Refining a minibinder against a Treponema Hpt domain

The target is an Hpt domain-containing protein from Treponema, and the sequence used here may be just one domain of it. The binding site is a largely helical surface, and the binder is a small helical protein of 77 residues.

Target sequence: MDFIEEMKNSGVDTDNALERFIGNTAFLEKMLKKMPASVQNLEVLKYIEENDIKTATENAHTLKGMAGNLSVTFMYEAYTKITDYLRANDIAAATQLLKQTLPAQEQFIAKINSFQTT

Starting binder sequence: SVEAYRRARRELREAKSSEEALAVARRFAREELAPYYGLTDSDIDDFVDSLRGYELERLRAYLLNQVSSTEFYMEGQ

This is the structural model for those sequences.
Amino acid sequence: MDFIEEMKNSGVDTDNALERFIGNTAFLEKMLKKMPASVQNLEVLKYIEENDIKTATENAHTLKGMAGNLSVTFMYEAYTKITDYLRANDIAAATQLLKQTLPAQEQFIAKINSFQTT
Amino acid sequence: SVEAYRRARRELREAKSSEEALAVARRFAREELAPYYGLTDSDIDDFVDSLRGYELERLRAYLLNQVSSTEFYMEGQ
Repeated sequence: MDFIEEMKNSGVDTDNALERFIGNTAFLEKMLKKMPASVQNLEVLKYIEENDIKTATENAHTLKGMAGNLSVTFMYEAYTKITDYLRANDIAAATQLLKQTLPAQEQFIAKINSFQTT
Repeated sequence: SVEAYRRARRELREAKSSEEALAVARRFAREELAPYYGLTDSDIDDFVDSLRGYELERLRAYLLNQVSSTEFYMEGQ
């Protein structure tokens, strides 16, 4: 199974991303394969629960930027809204959307991890 | 940083050879991509190597677009 094809199936807009990467599929693949560690390091729900909204917002914004740069559309759209909710101090809305997003995010990360040994 | 993006664009516009453009690409990846994505020196070498063989004007256009797109996503609201 081709990694880039599987990323398309997981909701990455690979055609859009490859416009920015001038068809450099090898580098796009390398960057996508770094996302599991980034997601692990950029926790959002934990900091919401600890009432550290500043850190939660910074992490959500960074995840938004990273996802947008790689055309991981569902994460980009979700973290855009989560960041906006957190900045507006609508913690309940941010939390609800984050919890709705995490299952798809976890499935996406698991898909990437299934290719890490190759 | 905003200054790193501004420097990268200026040096890309002024580059007189593919090697000069590749040097800008390497520094840009190290400064503005690696901190967010955890890129190693080997990852950065692979990135630069993937750009070898492009003519200078194609490298310039591609890298200017990459720099500005990265800035839009990483430094935007």

On the target, Phe21, Ile22, Phe27, Met31, Met66 and Leu70 supply nonpolar surface, with Arg20, Asn24, Lys30 and Lys34 around the edges. The helix that carries Met66 also presents Lys64, Gly65, Gly68 and Asn69. The binder's second helix lies against Phe27, Met31 and Met66, its third brings acidic side chains to Lys30, and its fourth runs past Ile22 and Arg20 to the glycines.

All structures here are computed, and every change in binding reflects a prediction of the variant's interface, with nothing measured. Each step makes one replacement in the best design so far, the incumbent, and is judged against it.

The first step is Y73N. Tyr73, in the binder's fourth helix, spreads across the target's Arg20, Gly65, Gly68, Asn69 and Tyr76. The binder bearing Y73N is predicted to underperform the incumbent. Asparagine stays against the glycines and hydrogen bonds to Asn69, but no longer reaches Arg20 or Tyr76. The binder's Met74 also leaves the target's Met66, and its Gln77 loses a backbone hydrogen bond to His61. In this setting, the new bond apparently does not repay the lost surface.

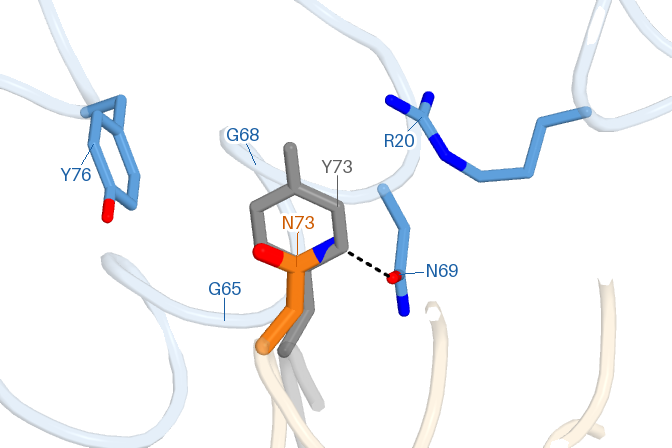
Y73N beside the target's Arg20, Gly65, Gly68, Asn69 and Tyr76, with the old side chain gray, the new one orange and target residues blue. The close-ups each come from a single predicted structure, whose polar contacts are dashed; the description keeps to bonds found in a majority of the models.

Next comes T70N, a turn earlier in the same helix, where the binder's Thr70 only grazes the target's Asn69. This variant also falls short of the incumbent in predicted binding. Asn70 makes no better contact, while the binder's Leu33 slips off Phe27, Tyr36 leaves Met66, and Tyr37 loses its hydrogen bond to the Met66 backbone. A more polar, differently shaped side chain here may disturb how the second helix sits.

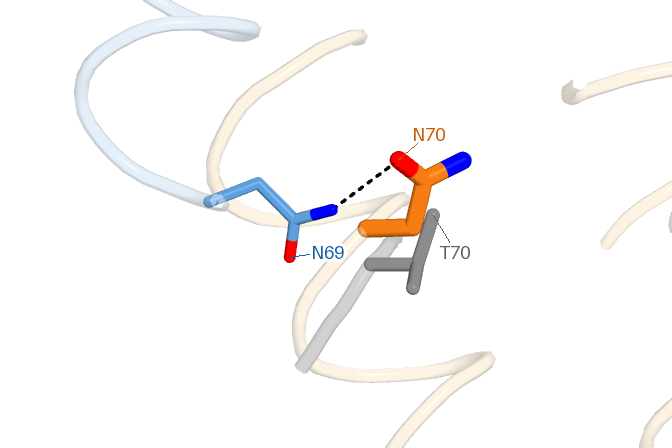
T70N with the target's Asn69.

Y73E replaces the binder's tyrosine between the target's Arg20 and Tyr76 with an acid. The replacement is predicted to impair binding severely. The complex cannot be placed reliably, so there are no new contacts to read. One might expect glutamate to pair with Arg20, but a charge could be costly against the glycine surface.

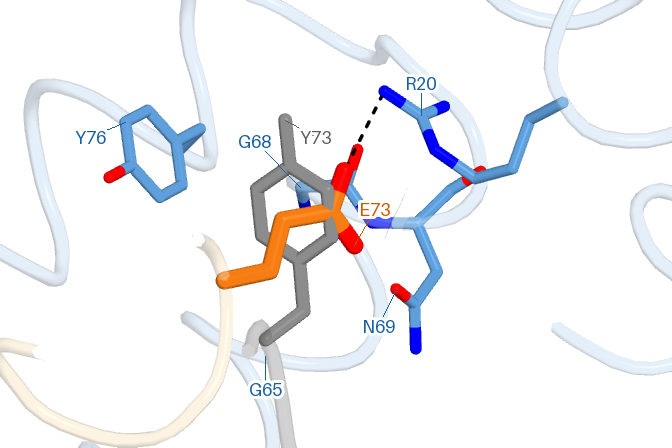
Y73E with the target's Arg20, Gly65, Gly68, Asn69 and Tyr76.

Y73L tries an aliphatic side chain in place of the same ring over the target's glycines. Once it is in the sequence, expected affinity is much lower. Leucine touches Gly68, Asn69 and Tyr76 but misses Arg20 and Gly65. Farther off, the binder's Leu33 and Leu39 lose Phe27, and its Tyr36 loses Met66. Hydrophobicity alone seems insufficient, perhaps because a forked side chain fits poorly on so flat a patch.

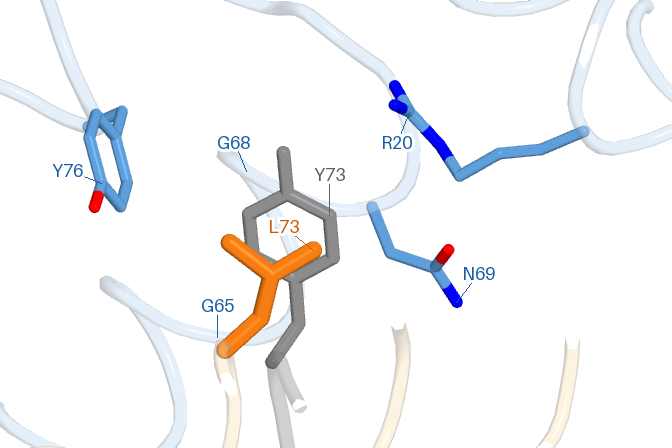
Y73L with the target's Arg20, Gly65, Gly68, Asn69 and Tyr76.

F47Y adds a hydroxyl to Phe47, which sits in the binder's third helix and rests against the target's Phe27. Here predicted binding goes up, and the variant becomes the incumbent. Tyrosine keeps the Phe27 contact and shows no new partner, so the contacts do not explain the gain. A polar tip may simply suit the edge of the hydrophobic patch, near the target's Asn24.

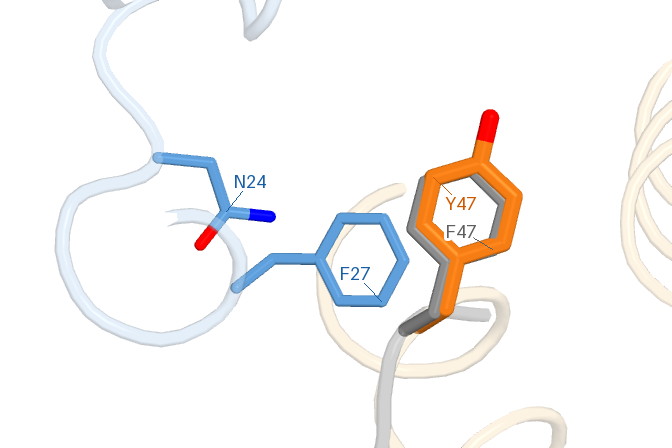
F47Y with the target's Asn24 and Phe27.

Y73P, now on the Tyr47 background, removes the binder's ring from the target's Arg20, Gly65, Gly68, Asn69 and Tyr76. This variant's computed binding is far weaker than the incumbent's, and no dependable binding arrangement emerges. Proline lacks the amide hydrogen that a helix needs, so it probably distorts the end of the fourth helix as well as giving up surface.

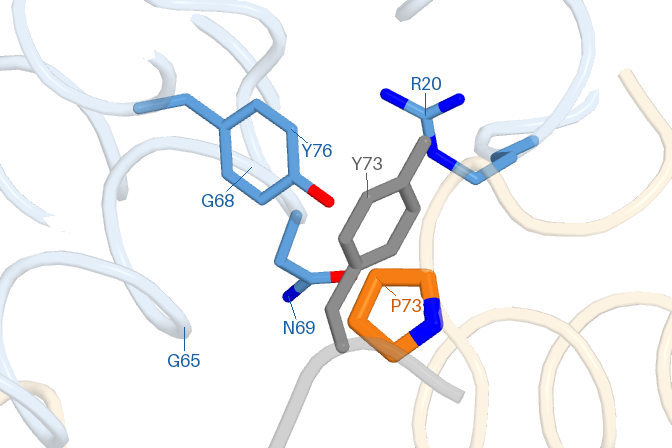
Y73P laid onto the earlier design's pose, with the target's Arg20, Gly65, Gly68, Asn69 and Tyr76.

Y36F takes the hydroxyl off Tyr36 in the binder's second helix. That residue lies against the target's Thr62 and Met66 and makes a backbone hydrogen bond to Ser38. The binder bearing Y36F is predicted to do worse than the incumbent. Phenylalanine retains all of this, and the only loss is the backbone bond from the binder's Gln77 to the target's His61. The hydroxyl seems to help, though the local contacts do not show how.

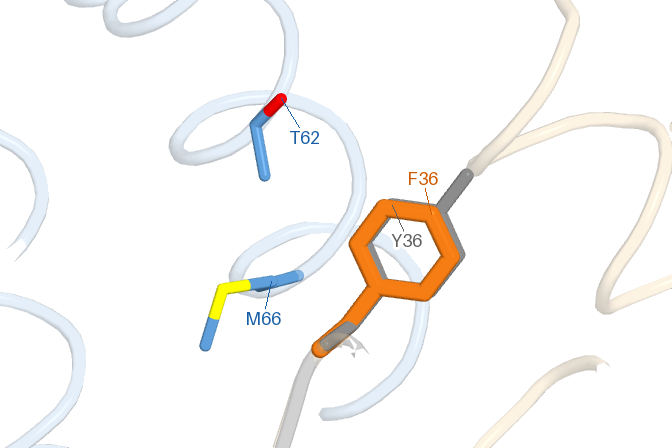
Y36F with the target's Thr62 and Met66.

R58N shortens Arg58, which just brushes the target's Ile22 from the binder's fourth helix. This variant trails the incumbent in modelled binding. Asn58 has no consistent contact with the target, and the binder's Tyr62 comes away from Phe21. Arginine favors helix more than asparagine does, so it may be helping to hold Tyr62 in place.

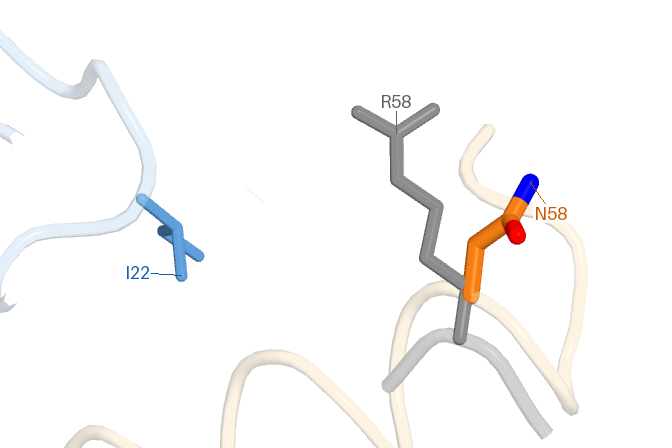
R58N with the target's Ile22.

Y73I puts a beta-branched side chain where the binder's tyrosine covers the target's glycines and reaches Arg20 and Tyr76. It is predicted to impair binding badly. Isoleucine keeps the tyrosine's partners except Tyr76. The binder's Met74 gains a backbone hydrogen bond to His61 but leaves Met66, while its Asp46 loses packing against Lys30 and its Tyr62 loses Phe21. Branching close to the backbone may prevent the helix from settling properly, even though much local contact survives.

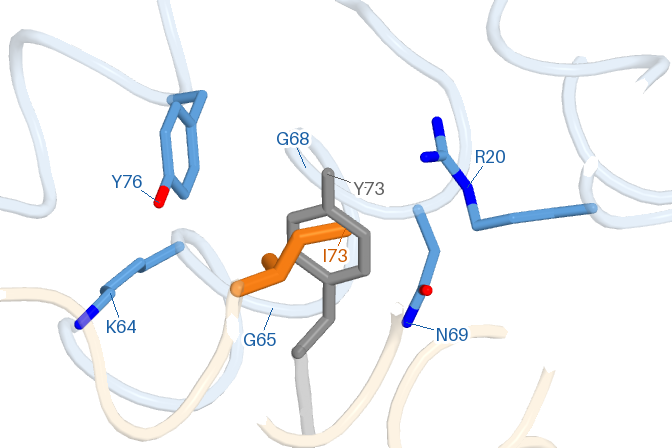
Y73I with the target's Arg20, Lys64, Gly65, Gly68, Asn69 and Tyr76.

Y73W enlarges the binder's ring on that same patch between the target's Arg20 and Tyr76. With tryptophan in the sequence, expected affinity drops sharply. The indole meets Gly68, Asn69 and Tyr76 but not Arg20 or Gly65. The binder's Tyr36 also loses Met66, and its Gln77 loses a backbone hydrogen bond to Arg87. Being aromatic is evidently not enough, and the larger ring may be too bulky to lie as tyrosine does.

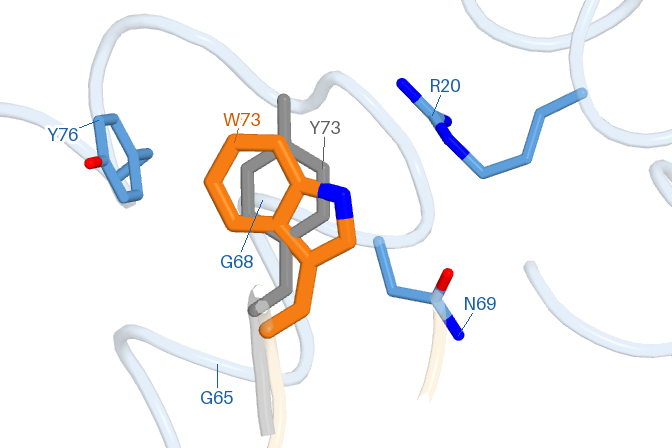
Y73W with the target's Arg20, Gly65, Gly68, Asn69 and Tyr76.

L33A trims Leu33, which reaches from the binder's second helix to the target's Phe27 and Met31. Predicted binding goes down a long way. Alanine is too short to keep hold of the target. The binder's Tyr36 loses Met66, Tyr37 loses its bond to the Met66 backbone, and Gln77 loses its backbone bond to His61. The leucine probably fills a hydrophobic space and helps seat the tyrosines nearby.

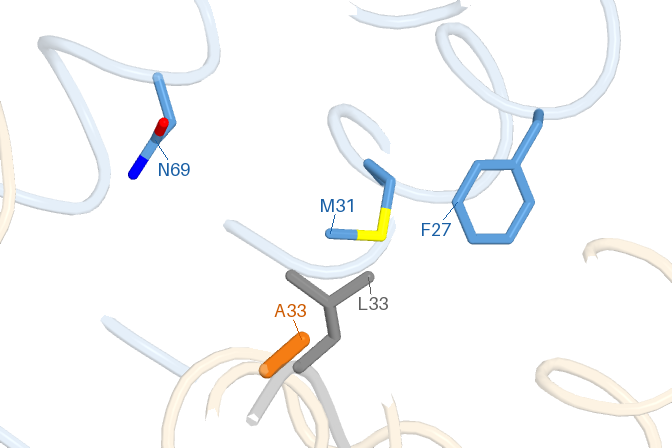
L33A with the target's Phe27, Met31 and Asn69.

T70V swaps a hydroxyl for a methyl on the binder's Thr70, which has only a glancing contact with the target's Asn69. This variant's computed binding is far stronger than the incumbent's, and it takes over. Valine nestles against Arg20 and Asn69. The binder's Gln66 now hydrogen bonds to the Arg20 backbone, Ser69 also bonds to Arg20, and Leu51 meets Ile22. In exchange, its Leu39 and Asp43 let go of Lys34, and Asp46 loses packing against Lys30. Taken with T70N, this suggests that a compact nonpolar group here lets the fourth helix settle against Arg20.

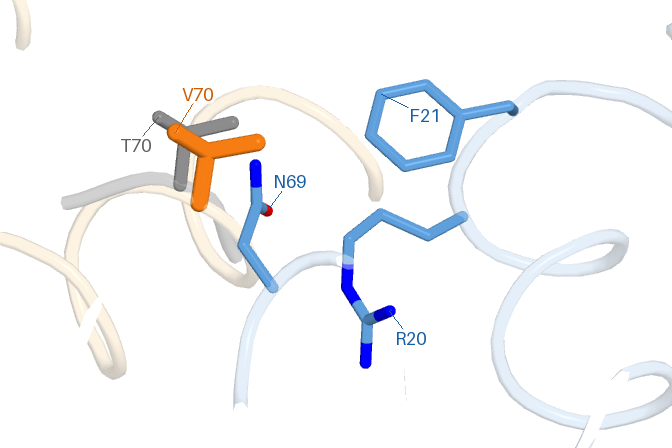
T70V with the target's Arg20, Phe21 and Asn69.

Q66M replaces the binder's Gln66, which has just acquired its hydrogen bond to the backbone of the target's Arg20. The binder bearing Q66M is predicted to underperform the incumbent. Methionine touches Phe21 but cannot make that bond, and the binder's Val70 loses Arg20. The polar link appears to be worth more than the hydrophobic contact offered in its place.

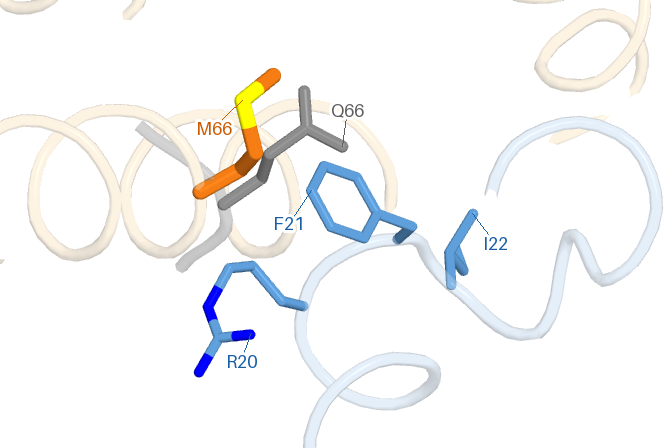
Q66M with the target's Arg20, Phe21 and Ile22.

Y73N is now made in a binder that has Tyr47 and Val70. Its Tyr73 still spans the target's Arg20, Gly65, Gly68, Asn69 and Tyr76. This time the variant outperforms the incumbent in predicted binding and is carried forward. As before, Asn73 lies against the glycines and bonds to Asn69, but it now adds a hydrogen bond to the Gly68 backbone and, through its own backbone, one to Lys64. The binder's Gly76 gains a backbone bond to Lys64 too, although Val70 loses Arg20. A plausible reading is that the helix now sits where a small amide can bond well enough to outweigh the missing ring. Val70 is the nearer candidate for that change, but its role is not separated from that of Tyr47.

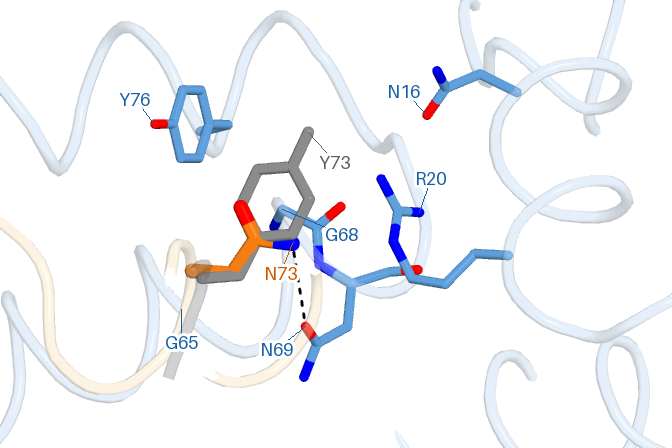
Y73N with the target's Asn16, Arg20, Gly65, Gly68, Asn69 and Tyr76.

Y36D puts a short acid in place of the binder's Tyr36, whose ring touches the target's Thr62 and Met66. The replacement is predicted to impair binding. Aspartate preserves the backbone bond to Ser38 and still touches Met66, but loses Thr62. A charge beside methionine is probably unfavorable, and since phenylalanine also fell short, the position seems to prefer ring and hydroxyl together.

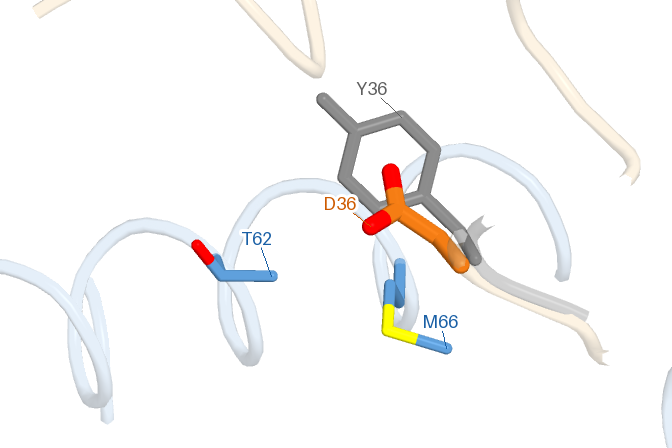
Y36D with the target's Thr62 and Met66.

Y47F restores phenylalanine in the binder's third helix, where Tyr47 by now touches the target's Asn24 as well as Phe27. Once it is in the sequence, expected affinity is much lower. Phe47 keeps only Phe27. The binder's Leu33 loses Phe21 and Phe27, and Leu39 loses Phe27. Renewed contacts of Leu39 and Asp43 with Lys34, and of Tyr62 with Phe21, do not compensate. The hydroxyl may help position the binder over the target's phenylalanines, though no hydrogen bond to the target is seen.

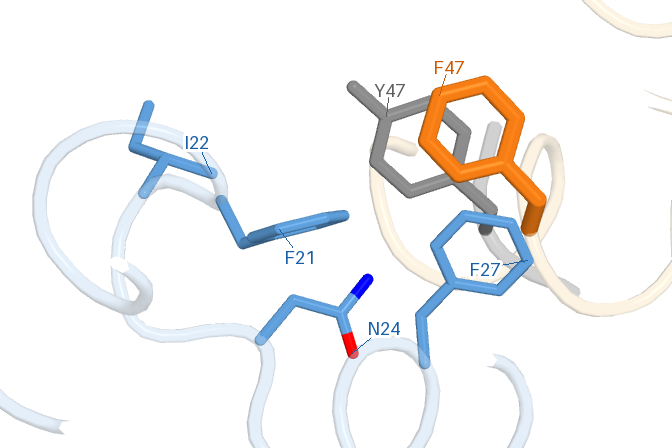
Y47F with the target's Phe21, Ile22, Asn24 and Phe27.

The best design overall carries F47Y, T70V and Y73N. It is predicted to bind far better than the starting binder, and its interface is modelled with confidence.

Final binder sequence: SVEAYRRARRELREAKSSEEALAVARRFAREELAPYYGLTDSDIDDYVDSLRGYELERLRAYLLNQVSSVEFNMEGQ

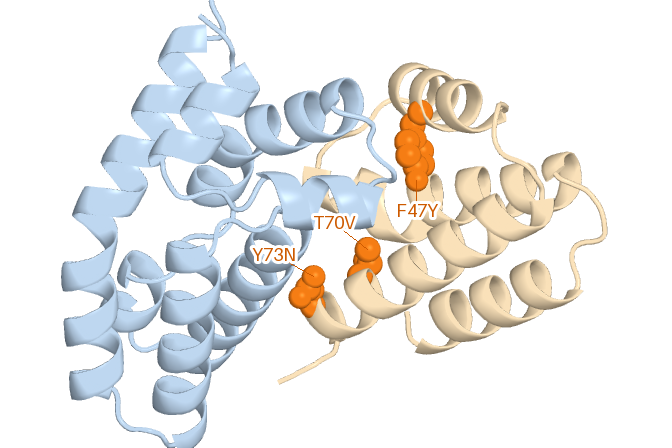
The whole final complex, with the target pale blue, the binder pale orange and side chains that differ from the start as orange spheres.

The predictions favor a binder that covers the target's Phe21, Phe27, Met31 and Met66 with substantial side chains. Leu33, Tyr36, Tyr37 and Leu39 do this, and Tyr47 extends the cover toward Asn24. Tyrosine is preferred to phenylalanine at both 36 and 47. The binder's Leu51, Tyr54, Tyr62 and Leu63 surround Ile22, and its Asp43 and Asp46 pair with Lys30, though none of these was varied.

Along the binder's fourth helix, the predictions favor arginine over asparagine at 58, glutamine at 66 to bond to the Arg20 backbone, and nonpolar valine at 70. Position 73 depends on its surroundings. Tyrosine does best of those tried before Val70 arrives, but with Tyr47 and Val70 in place, asparagine bonding to Gly68 and Asn69 does better. The predictions disfavor acid, proline, leucine, isoleucine or tryptophan at 73, alanine at 33, acid at 36, methionine at 66 and asparagine at 70.